# Substitutions in a minibinder for an SRPBCC domain protein

The target is a ligand-binding SRPBCC domain-containing protein from Cytophagales.

Target sequence: MNFKITTTVSTPFRQVFRLFTKELFIKLSPPFPRLKLLRFDGSNTQDHVAVELDFLLFKQEWESVIVEKKESKEEIYFIDEGIKLPFFLKKWKHKHRIIQKDSKQAEIIDEIEFETPFKPLDILLYPILYFQFAYRKPIYQKVFGKEKTN

Starting binder sequence: SIREDLEEALKEAEEYGVTDESLERFLREHGEGGDDDELFEFDEEVSPEELFFNALSMFLDMIGDDPENREVIEELAEKYPILRRAYERYKSR

The predicted pose of the binder on its target:
């Protein structure tokens, strides 16, 4: 399963990337499940991010590692892959893209690829995960400014 | 939509053999006195019944406060006993 969510912001791409920090990561967290940050190394290759997810009746751990990072003239991206995943995931890959749109604007693109242990779970989890990442859009726009047409 | 996603998932689960009956059998085989919470383990190979029931419970936690969604859930729970079990648990918290 895969999906992509694009958010346009009124901040240039390098400035957006500089603020892809631990603080932003925490702000992007949806209200449920509650997230406790366990480890945040950064976005360089071999950096780890680990969280504890607190569902009402149980807790799950999620740990990812940055497997690739690349900077070009108009794009910065990094890719994380899950190495310790909640019970409902077998594979997780998240490509974070920040692309210069024009002199004042950037696009933040969250590209998600995931697999679950079996197909009925794919169906339930897709809208859940889509919502979790769509939740980021207003937060990105609050932090970096809303899209402008002029 | 919520209805389409929920109904499709429930139908696919039945085709996989995951039903309220298969869940109940799993619970009897793995727990005296049967507490559904005893099925939620973190780091073991998890049965299809546990996986689906836990995911269904998470789905209800996410969407169940919306009255329009509750109407859909109650309608589908008449057709799918495993959803009824999950919804009764959701309501009891």
């Amino acid at each position: 399963m895969n999906f992509k969510i694009t958010t346009t912001v009124s901040t240039p791409f390098r400035q957006v990337f500089r603020l892809f920090t631990k603080e932003l990561f925490i702000k992007l967290s949806p209200p449920f499940p509650r997230l406790k940050l366990l480890r945040f190394d950064g976005s360089n290759t071999q950096d780890h991010v680990a969280v504890e997810l607190d569902f009402l009746l149980f807790k799950q751990e999620w740990e990812s590692v940055i497997v690739e990072k690349k900077e070009s003239k108009e794009e910065i991206y990094f890719i994380d892959e899950g190495i310790k995943l909640p019970f409902f995931l077998k594979k997780w890959k998240h490509k974070h893209r920040i692309i210069q749109k024009d002199s004042k604007q950037a696009e933040i693109i969250d590209e998600i690829e995931f697999e679950t242990p079996f197909k009925p779970l794919d169906i339930l989890l897709y809208p859940i995960l889509y919502f979790q990442f769509a939740y980021r859009k207003p937060i990105y726009q609050k932090v970096f400014g809303k899209e402008k047409t002029n | 939509s919520i209805r389409e996603d929920l109904e499709e998932a429930l139908k696919e689960a039945e085709e996989y053999g995951v039903t309220d009956e298969s869940l109940e059998r799993f619970l009897r085989e793995h727990g005296e006195g049967g507490d559904d919470d005893e099925l939620f383990e973190f780091d073991e190979e998890v049965s299809p019944e546990e996986l689906f029931f836990n995911a269904l419970s998470m789905f209800l936690d996410m969407i169940g406060d919306d009255p329009e969604n509750r109407e859909v859930i109650e309608e589908l729970a008449e057709k799918y006993p495993i959803l009824r079990r999950a919804y009764e648990r959701y309501k009891s918290r």

Every structure and every outcome below is computed by a structure prediction model, and none has been confirmed by experiment.

## Round 1: A9S, E12H, Y16R

When A9S, E12H and Y16R go into the binder, predicted affinity for the target falls. All three positions lie on binder helix 1. In the starting design, Ala9 touches target Ile123 and Leu124, Glu12 forms a salt bridge with target Lys119, and Tyr16 covers target Phe118, Lys119 and Pro120. The model no longer places the variant reliably, so its new contacts cannot be read. A likely factor is charge: Glu12 loses its negative charge and Arg16 adds a positive one near Lys119. The starting design remains the best design so far.

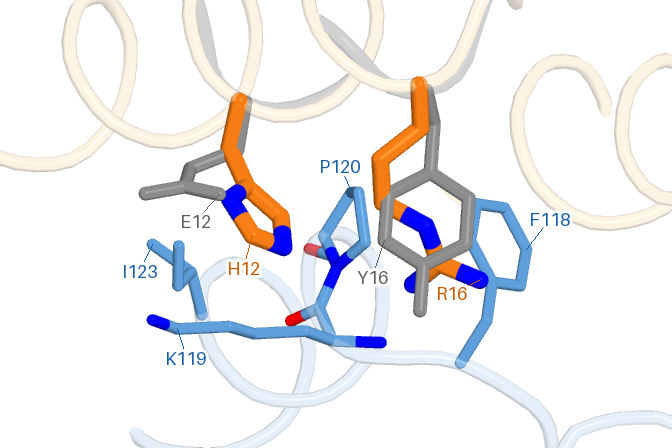
Y16R and E12H laid onto the earlier design's pose, with the old side chains in gray, the new ones in orange and target residues Phe118, Lys119, Pro120 and Ile123 in blue. Throughout, dashed lines are the polar contacts of just the one model drawn; the text counts only contacts that most of the models share.

## Round 2: D37Y, F40V, M62L

Taken alone, the D37Y, F40V, M62L variant is predicted to bind about as tightly as the best design so far. In the binder's loop, Tyr37 gains contact with target Leu57 and Phe58, where Asp37 had none. Val40 gives up Phe40's contact with Phe58 and makes only slight ones nearby. On helix 3, Leu62 keeps Met62's contact with target Ile128. The gain at 37 may offset the loss at 40. The substitutions are not carried forward.

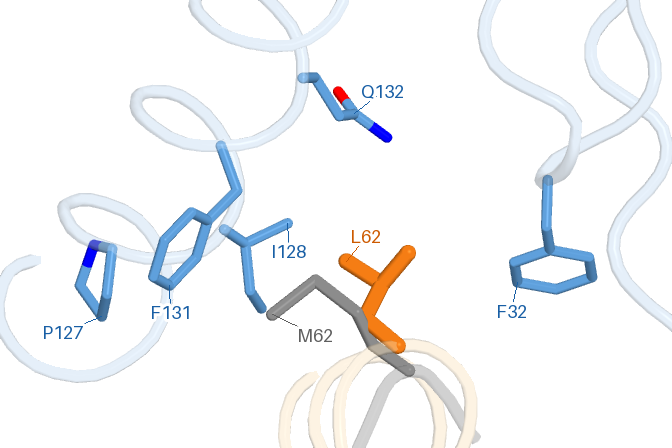
M62L beside target residues Phe32, Pro127, Ile128, Phe131 and Gln132.

## Round 3: A9F, F59I, R89W

Benchmarked against the best design so far, the A9F, F59I, R89W variant is predicted to rank lower for binding. Before the change, Ala9 on helix 1 meets target Ile123 and Leu124, Phe59 on helix 3 meets Leu124 and Ile128, and Arg89 on helix 5 makes slight contact with Leu57. The variant has no dependable predicted pose. Phe9 may simply be too bulky for the space a small alanine occupies, though the three effects cannot be separated. The best design is unchanged.

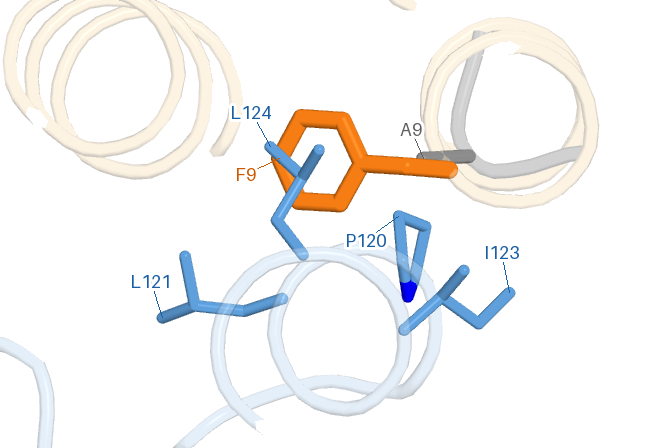
A9F laid onto the earlier design's pose, with target residues Pro120, Leu121, Ile123 and Leu124.

## Round 4: Y16F, F42I, R89Y

When Y16F, F42I and R89Y go into the binder, predicted affinity for the target holds about level. Phe16 keeps Tyr16's contacts with target Phe118 and Pro120 but loses the one with Lys119. In the loop, Ile42 reaches target Phe58, Lys59 and Gln60, where Phe42 had no steady contact. On helix 5, Tyr89 settles against target Leu56. These added contacts bring no predicted gain, and the contacts alone do not say why. The earlier design stands.

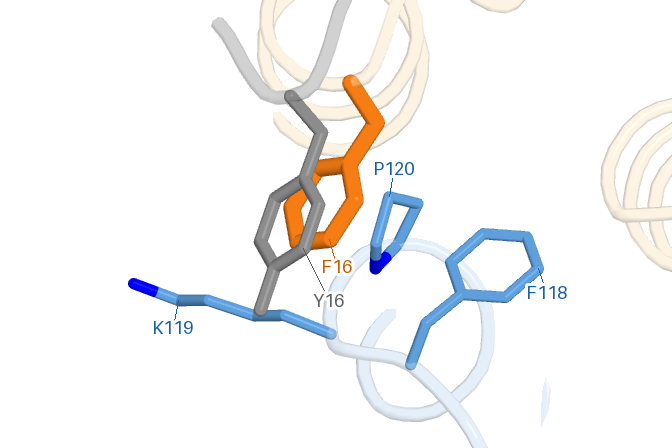
Y16F beside target residues Phe118, Lys119 and Pro120.

## Round 5: E12P, F42L, L56I

Taken alone, the E12P, F42L, L56I variant is predicted to bind less tightly than the best design so far. Glu12 pairs with target Lys119 and also touches Pro120 and Ile123, while Leu56 on helix 3 rests on target Leu124. Phe42 has no steady contact to lose. The variant's pose is too uncertain to show what replaces them. Proline is poorly suited to the middle of a helix and carries no charge for Lys119, so E12P is a plausible contributor. None of the three is kept.

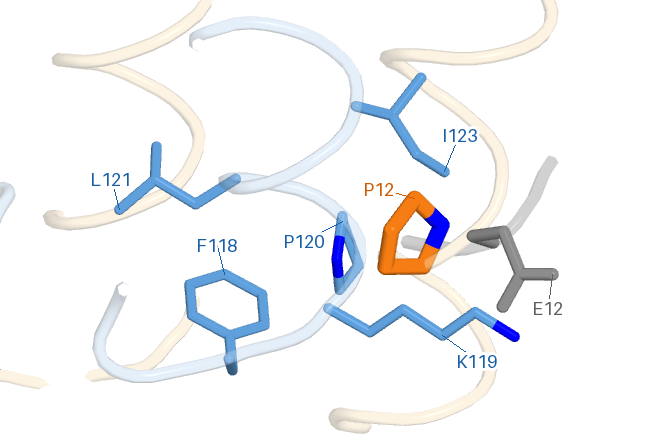
E12P laid onto the earlier design's pose, with target residues Phe118, Lys119, Pro120, Leu121 and Ile123.

## Round 6: D37I, F52L, A55E

Benchmarked against the best design so far, the D37I, F52L, A55E variant is predicted to rank lower for binding. On helix 3, Phe52 spans target Phe118, Pro120 and Leu124, and Ala55 sits against target Leu121. Asp37, in the loop, has no steady contact. No trustworthy pose emerges for the variant. A55E would bring a charge to an oily part of the target, which probably counts against it, but F52L and D37I may contribute too. The starting design is still the one to beat.

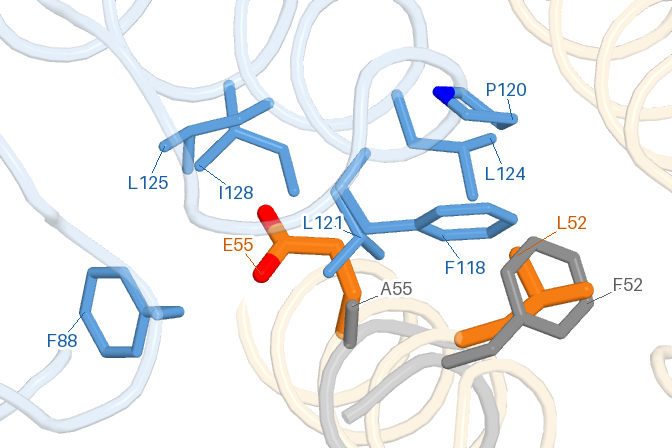
A55E and F52L with target residues Phe88, Phe118, Pro120, Leu121, Leu124, Leu125 and Ile128.

## Round 7: D5I, L39E, F59L

When D5I, L39E and F59L go into the binder, predicted affinity for the target rises. On helix 1, Ile5 keeps Asp5's contact with target Pro127 and suits that nonpolar neighbor better than a charged side chain, which may help. On helix 3, Leu59 keeps Phe59's contact with Ile128 and trades Leu124 for Pro127. Residue 39, in the loop, has no steady contact before or after. The individual shares are unknown. All three are carried forward in the new best design so far.

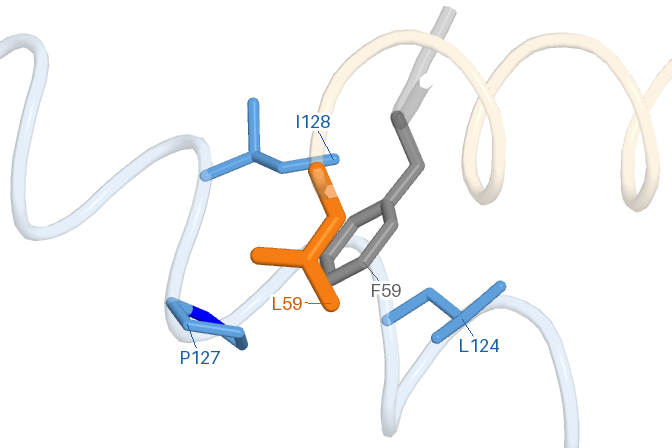
F59L beside target residues Leu124, Pro127 and Ile128.

## Round 8: F40I, V46P, A55V

Taken alone, the F40I, V46P, A55V variant is predicted to bind more tightly than the best design so far. The clearest change is on helix 3, where Ala55 touches only target Leu124 but Val55 reaches Leu121, Leu124 and Leu125. A larger nonpolar side chain plausibly suits this leucine-rich patch. In the loops, Pro46 keeps Val46's contact with target Phe87, and residue 40 has no steady contact either way. All three substitutions are carried forward.

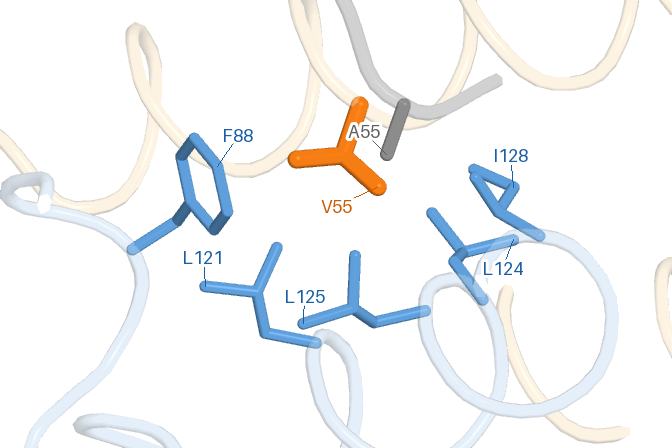
A55V beside target residues Phe88, Leu121, Leu124, Leu125 and Ile128.

## Round 9: A9I, Y16L, L51V

Benchmarked against the best design so far, the A9I, Y16L, L51V variant is predicted to rank far lower for binding. Ala9 meets target Ile123 and Leu124, Tyr16 meets Phe118, and Leu51 on helix 3 meets Phe87, Phe88, Phe118 and Leu121. The model loses confidence in how the variant docks. Ile9 adds bulk and Val51 shortens the reach toward several target residues; either could matter, and the round cannot separate them. The round 8 design stays in place.

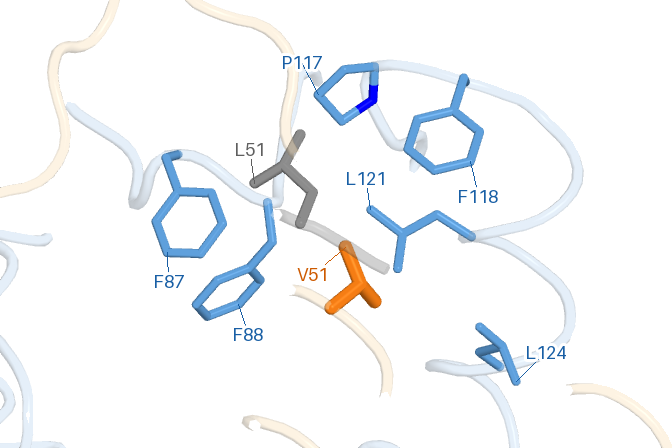
L51V with target residues Phe87, Phe88, Pro117, Phe118, Leu121 and Leu124.

## Round 10: F42V, N54L, D61T

When F42V, N54L and D61T go into the binder, predicted affinity for the target stays about the same. Val42 in the loop gains contact with target Phe87. On helix 3, Leu54 keeps Asn54's contact with Phe58 and adds Phe87, while Thr61 touches Phe32, which Asp61 does not. Elsewhere, Leu51 loses Phe88 and Met62 loses Phe131, which may cancel some of the gain. The substitutions are not adopted.

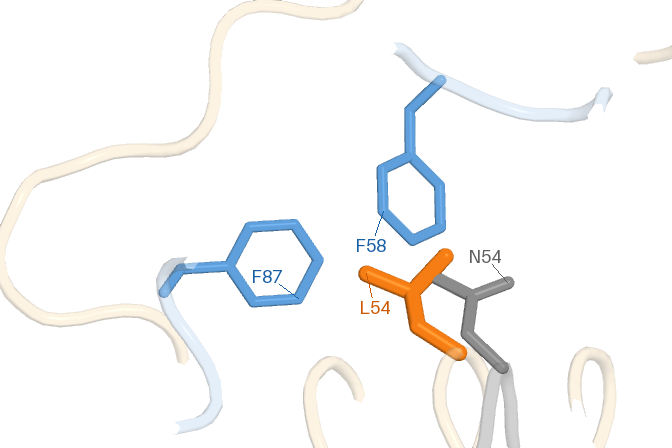
N54L beside target residues Phe58 and Phe87.

## Round 11: E8D, E12D, L51S

Taken alone, the E8D, E12D, L51S variant is predicted to bind far less tightly than the best design so far. Glu8 touches target Ile123, Glu12 holds its salt bridge with Lys119, and Leu51 covers Phe87, Phe88, Phe118 and Leu121. The variant's placement is unreliable. All three new side chains are shorter, so reach is a reasonable suspect: aspartate keeps the negative charge but not the length, and serine is both small and polar. The round 8 design remains the reference.

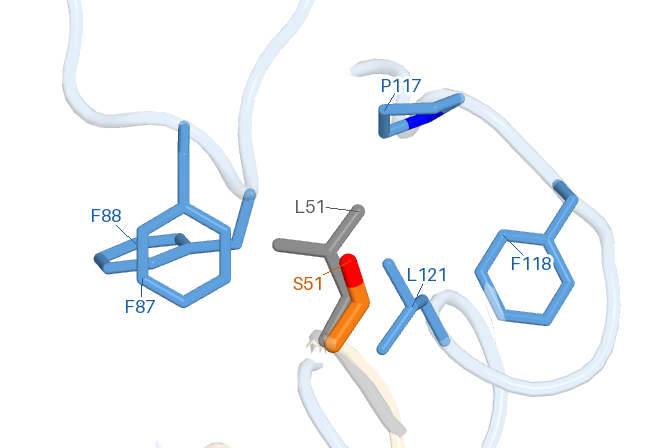
L51S with target residues Phe87, Phe88, Pro117, Phe118 and Leu121.

## Round 12: A9V, E12L, E45M

Benchmarked against the best design so far, the A9V, E12L, E45M variant is predicted to rank far lower for binding. Ala9 and Glu12 hold the same helix 1 contacts as before, and Glu45 in the loop touches target Phe87. No firm pose is available for the variant. Leu12 cannot form the salt bridge with target Lys119, a likely cost, but Val9 and Met45 may share the blame. Nothing is carried forward.

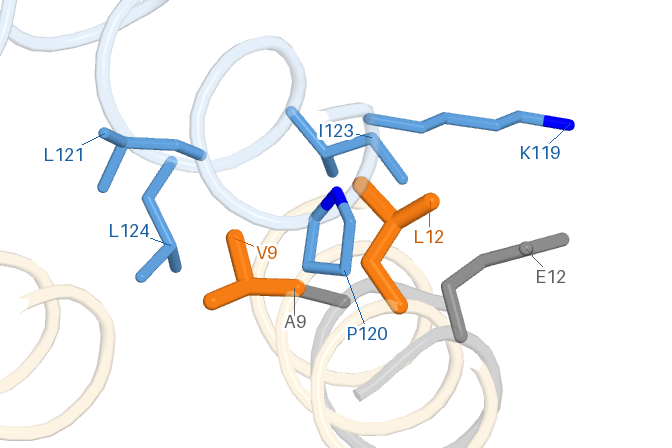
E12L and A9V laid onto the earlier design's pose, with target residues Lys119, Pro120, Leu121, Ile123 and Leu124.

## Round 13: R25E, L51Q, D61T

When R25E, L51Q and D61T go into the binder, predicted affinity for the target rises. On helix 3, Gln51 keeps contact with target Phe87, Phe118 and Leu121, gains Pro117 and loses Phe88. Gln is polar but long, which may be how it preserves most of the contact. Thr61 gains Phe32. Residue 25, on helix 2, has no steady contact before or after, so any effect there is unexplained. All three are carried forward.

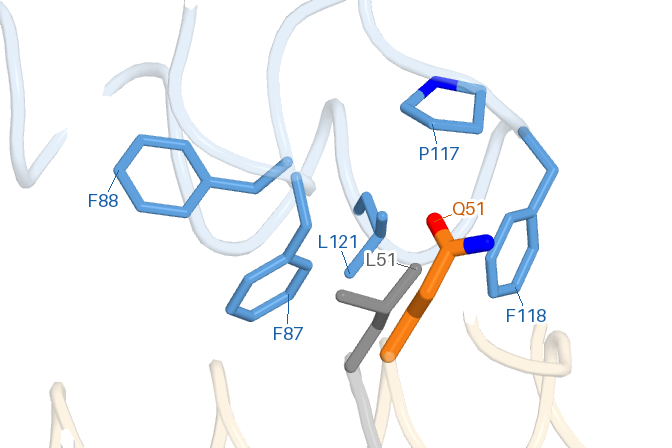
L51Q with target residues Phe87, Phe88, Pro117, Phe118 and Leu121.

## Round 14: E39M, M58L, R89Y

Taken alone, the E39M, M58L, R89Y variant is predicted to bind about as tightly as the best design so far. On helix 3, Leu58 keeps target Phe32 and Phe55, loses Phe58 and Phe88, and gains Ile128. Tyr89 keeps Arg89's contact with Leu57, while Met39 drops the slight contact Glu39 makes there. Leucine and methionine are both nonpolar, which may explain why the exchange at 58 is tolerated. The round 13 design is retained.

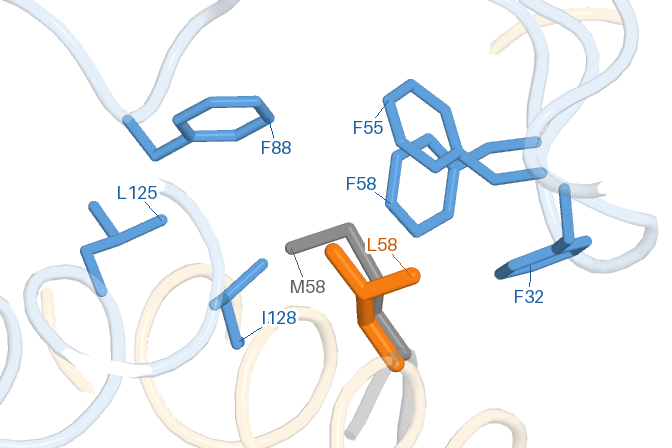
M58L with target residues Phe32, Phe55, Phe58, Phe88, Leu125 and Ile128.

## Round 15: A9L, F52V, R89I

Benchmarked against the best design so far, the A9L, F52V, R89I variant is predicted to rank far lower for binding. Ala9 sits against target Ile123 and Leu124, Phe52 against Pro120 and Leu124, and Arg89 against Leu57. The variant's binding pose cannot be trusted. Val52 offers much less surface than the aromatic ring it replaces, and Leu9 is larger than alanine; both are possible causes. The best design does not change.

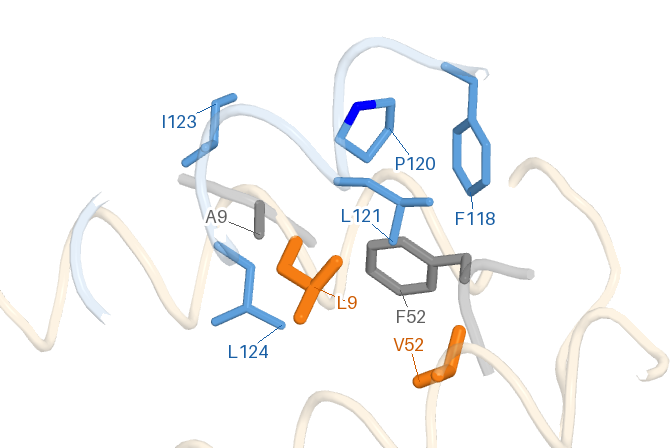
A9L and F52V with target residues Phe118, Pro120, Leu121, Ile123 and Leu124.

## Round 16: Y16L, D37Y, N54L

When Y16L, D37Y and N54L go into the binder, predicted affinity for the target rises. On helix 3, Leu54 keeps Asn54's contacts with target Phe58 and Phe87 and adds Leu57, a nonpolar match that may help. Leu16 keeps Pro120 but gives up Phe118. Tyr37 has no steady contact, as with Asp37. Elsewhere, Glu39 now forms a salt bridge with target Lys59, while Gln51 loses Pro117 and Leu121. All three substitutions are carried forward.

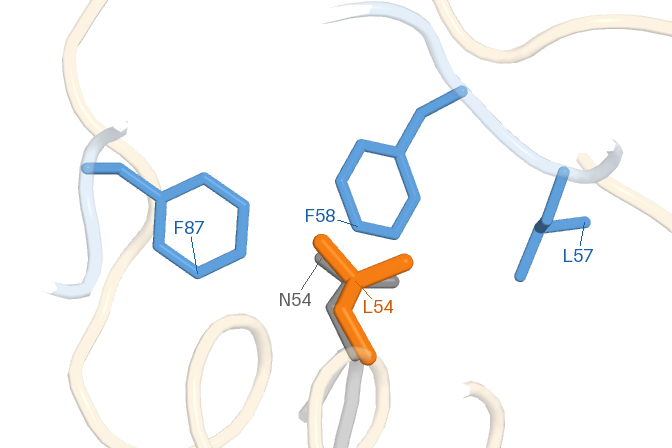
N54L beside target residues Leu57, Phe58 and Phe87.

## Round 17: V55S, T61V, M62L

Taken alone, the V55S, T61V, M62L variant is predicted to bind less tightly than the best design so far. Val55 rests firmly on target Phe87, Phe88, Leu121, Leu124 and Leu125; Ser55 makes only slight contact with the same five. Val61 keeps Phe32 and adds Leu56, and Leu62 keeps Phe32 and Ile128. Small, polar serine is probably a poor match for this oily patch, though the round does not isolate it. The round 16 design stands.

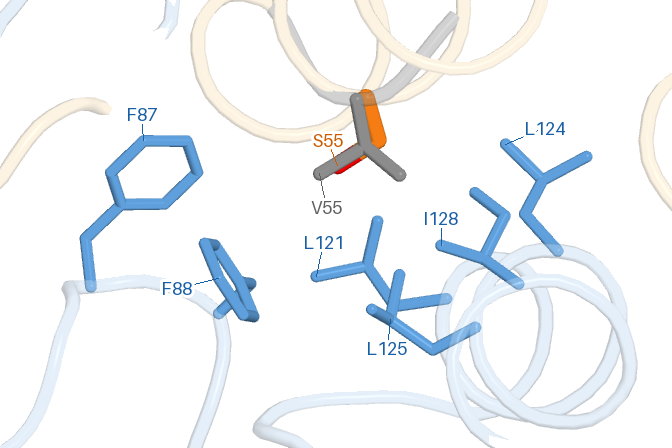
V55S with target residues Phe87, Phe88, Leu121, Leu124, Leu125 and Ile128.

## Final design

The round 16 design is the best overall, and is predicted to bind far better than the starting design.

Final binder sequence: SIREILEEALKEAEELGVTDESLEEFLREHGEGGDDYEEIEFDEEPSPEEQFFLVLSMLLTMIGDDPENREVIEELAEKYPILRRAYERYKSR

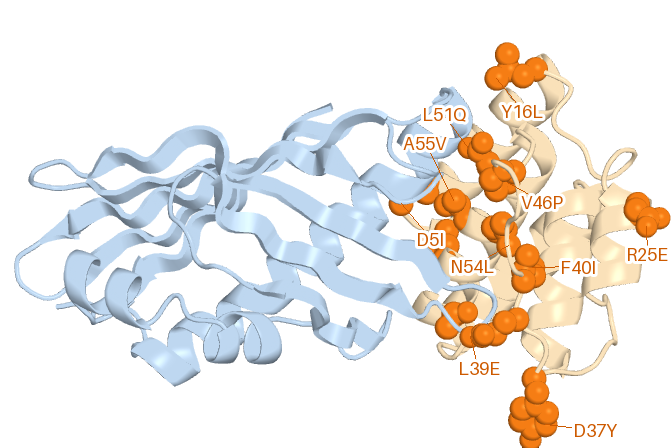
The whole final complex, with the target in pale blue, the binder in pale orange and the side chains that differ from the start as orange spheres.

## What this target wants from a binder

The predictions favor two binder helices carrying most of the interface, supported by a loop. On helix 1, they favor a small alanine at 9 against target Ile123 and Leu124: Ser, Phe, Ile, Val and Leu all appear only in variants that fare worse, though always with other substitutions. They also favor glutamate at 12, opposite target Lys119, since His, Pro, Asp and Leu share that record. Position 16 is more flexible: Phe holds level in one round, and Leu appears in both a losing and a winning combination.

On helix 3, the predictions favor a mid-sized nonpolar side chain at 55, where Val appears in a gain and Glu and Ser in losses. Phe52 is best left aromatic, as Leu and Val both accompany losses. Leu54 suits target Leu57, Phe58 and Phe87, although it first appears in a round with no gain. At 51, Gln is favored over Val or Ser, which suggests that length matters there. At 59, Leu appears in a gain and Ile in a loss. Met58 and Leu58 look interchangeable, with the usual doubt.

In the loop, Glu39 and Glu45 can pair with target Lys59 and Lys90, and Pro46 meets Phe87. The choices to avoid are extra bulk at 9, loss of the long acidic side chain at 12, and charged or small polar groups at 55. Because every round combines three substitutions, these remain predicted preferences, not isolated effects.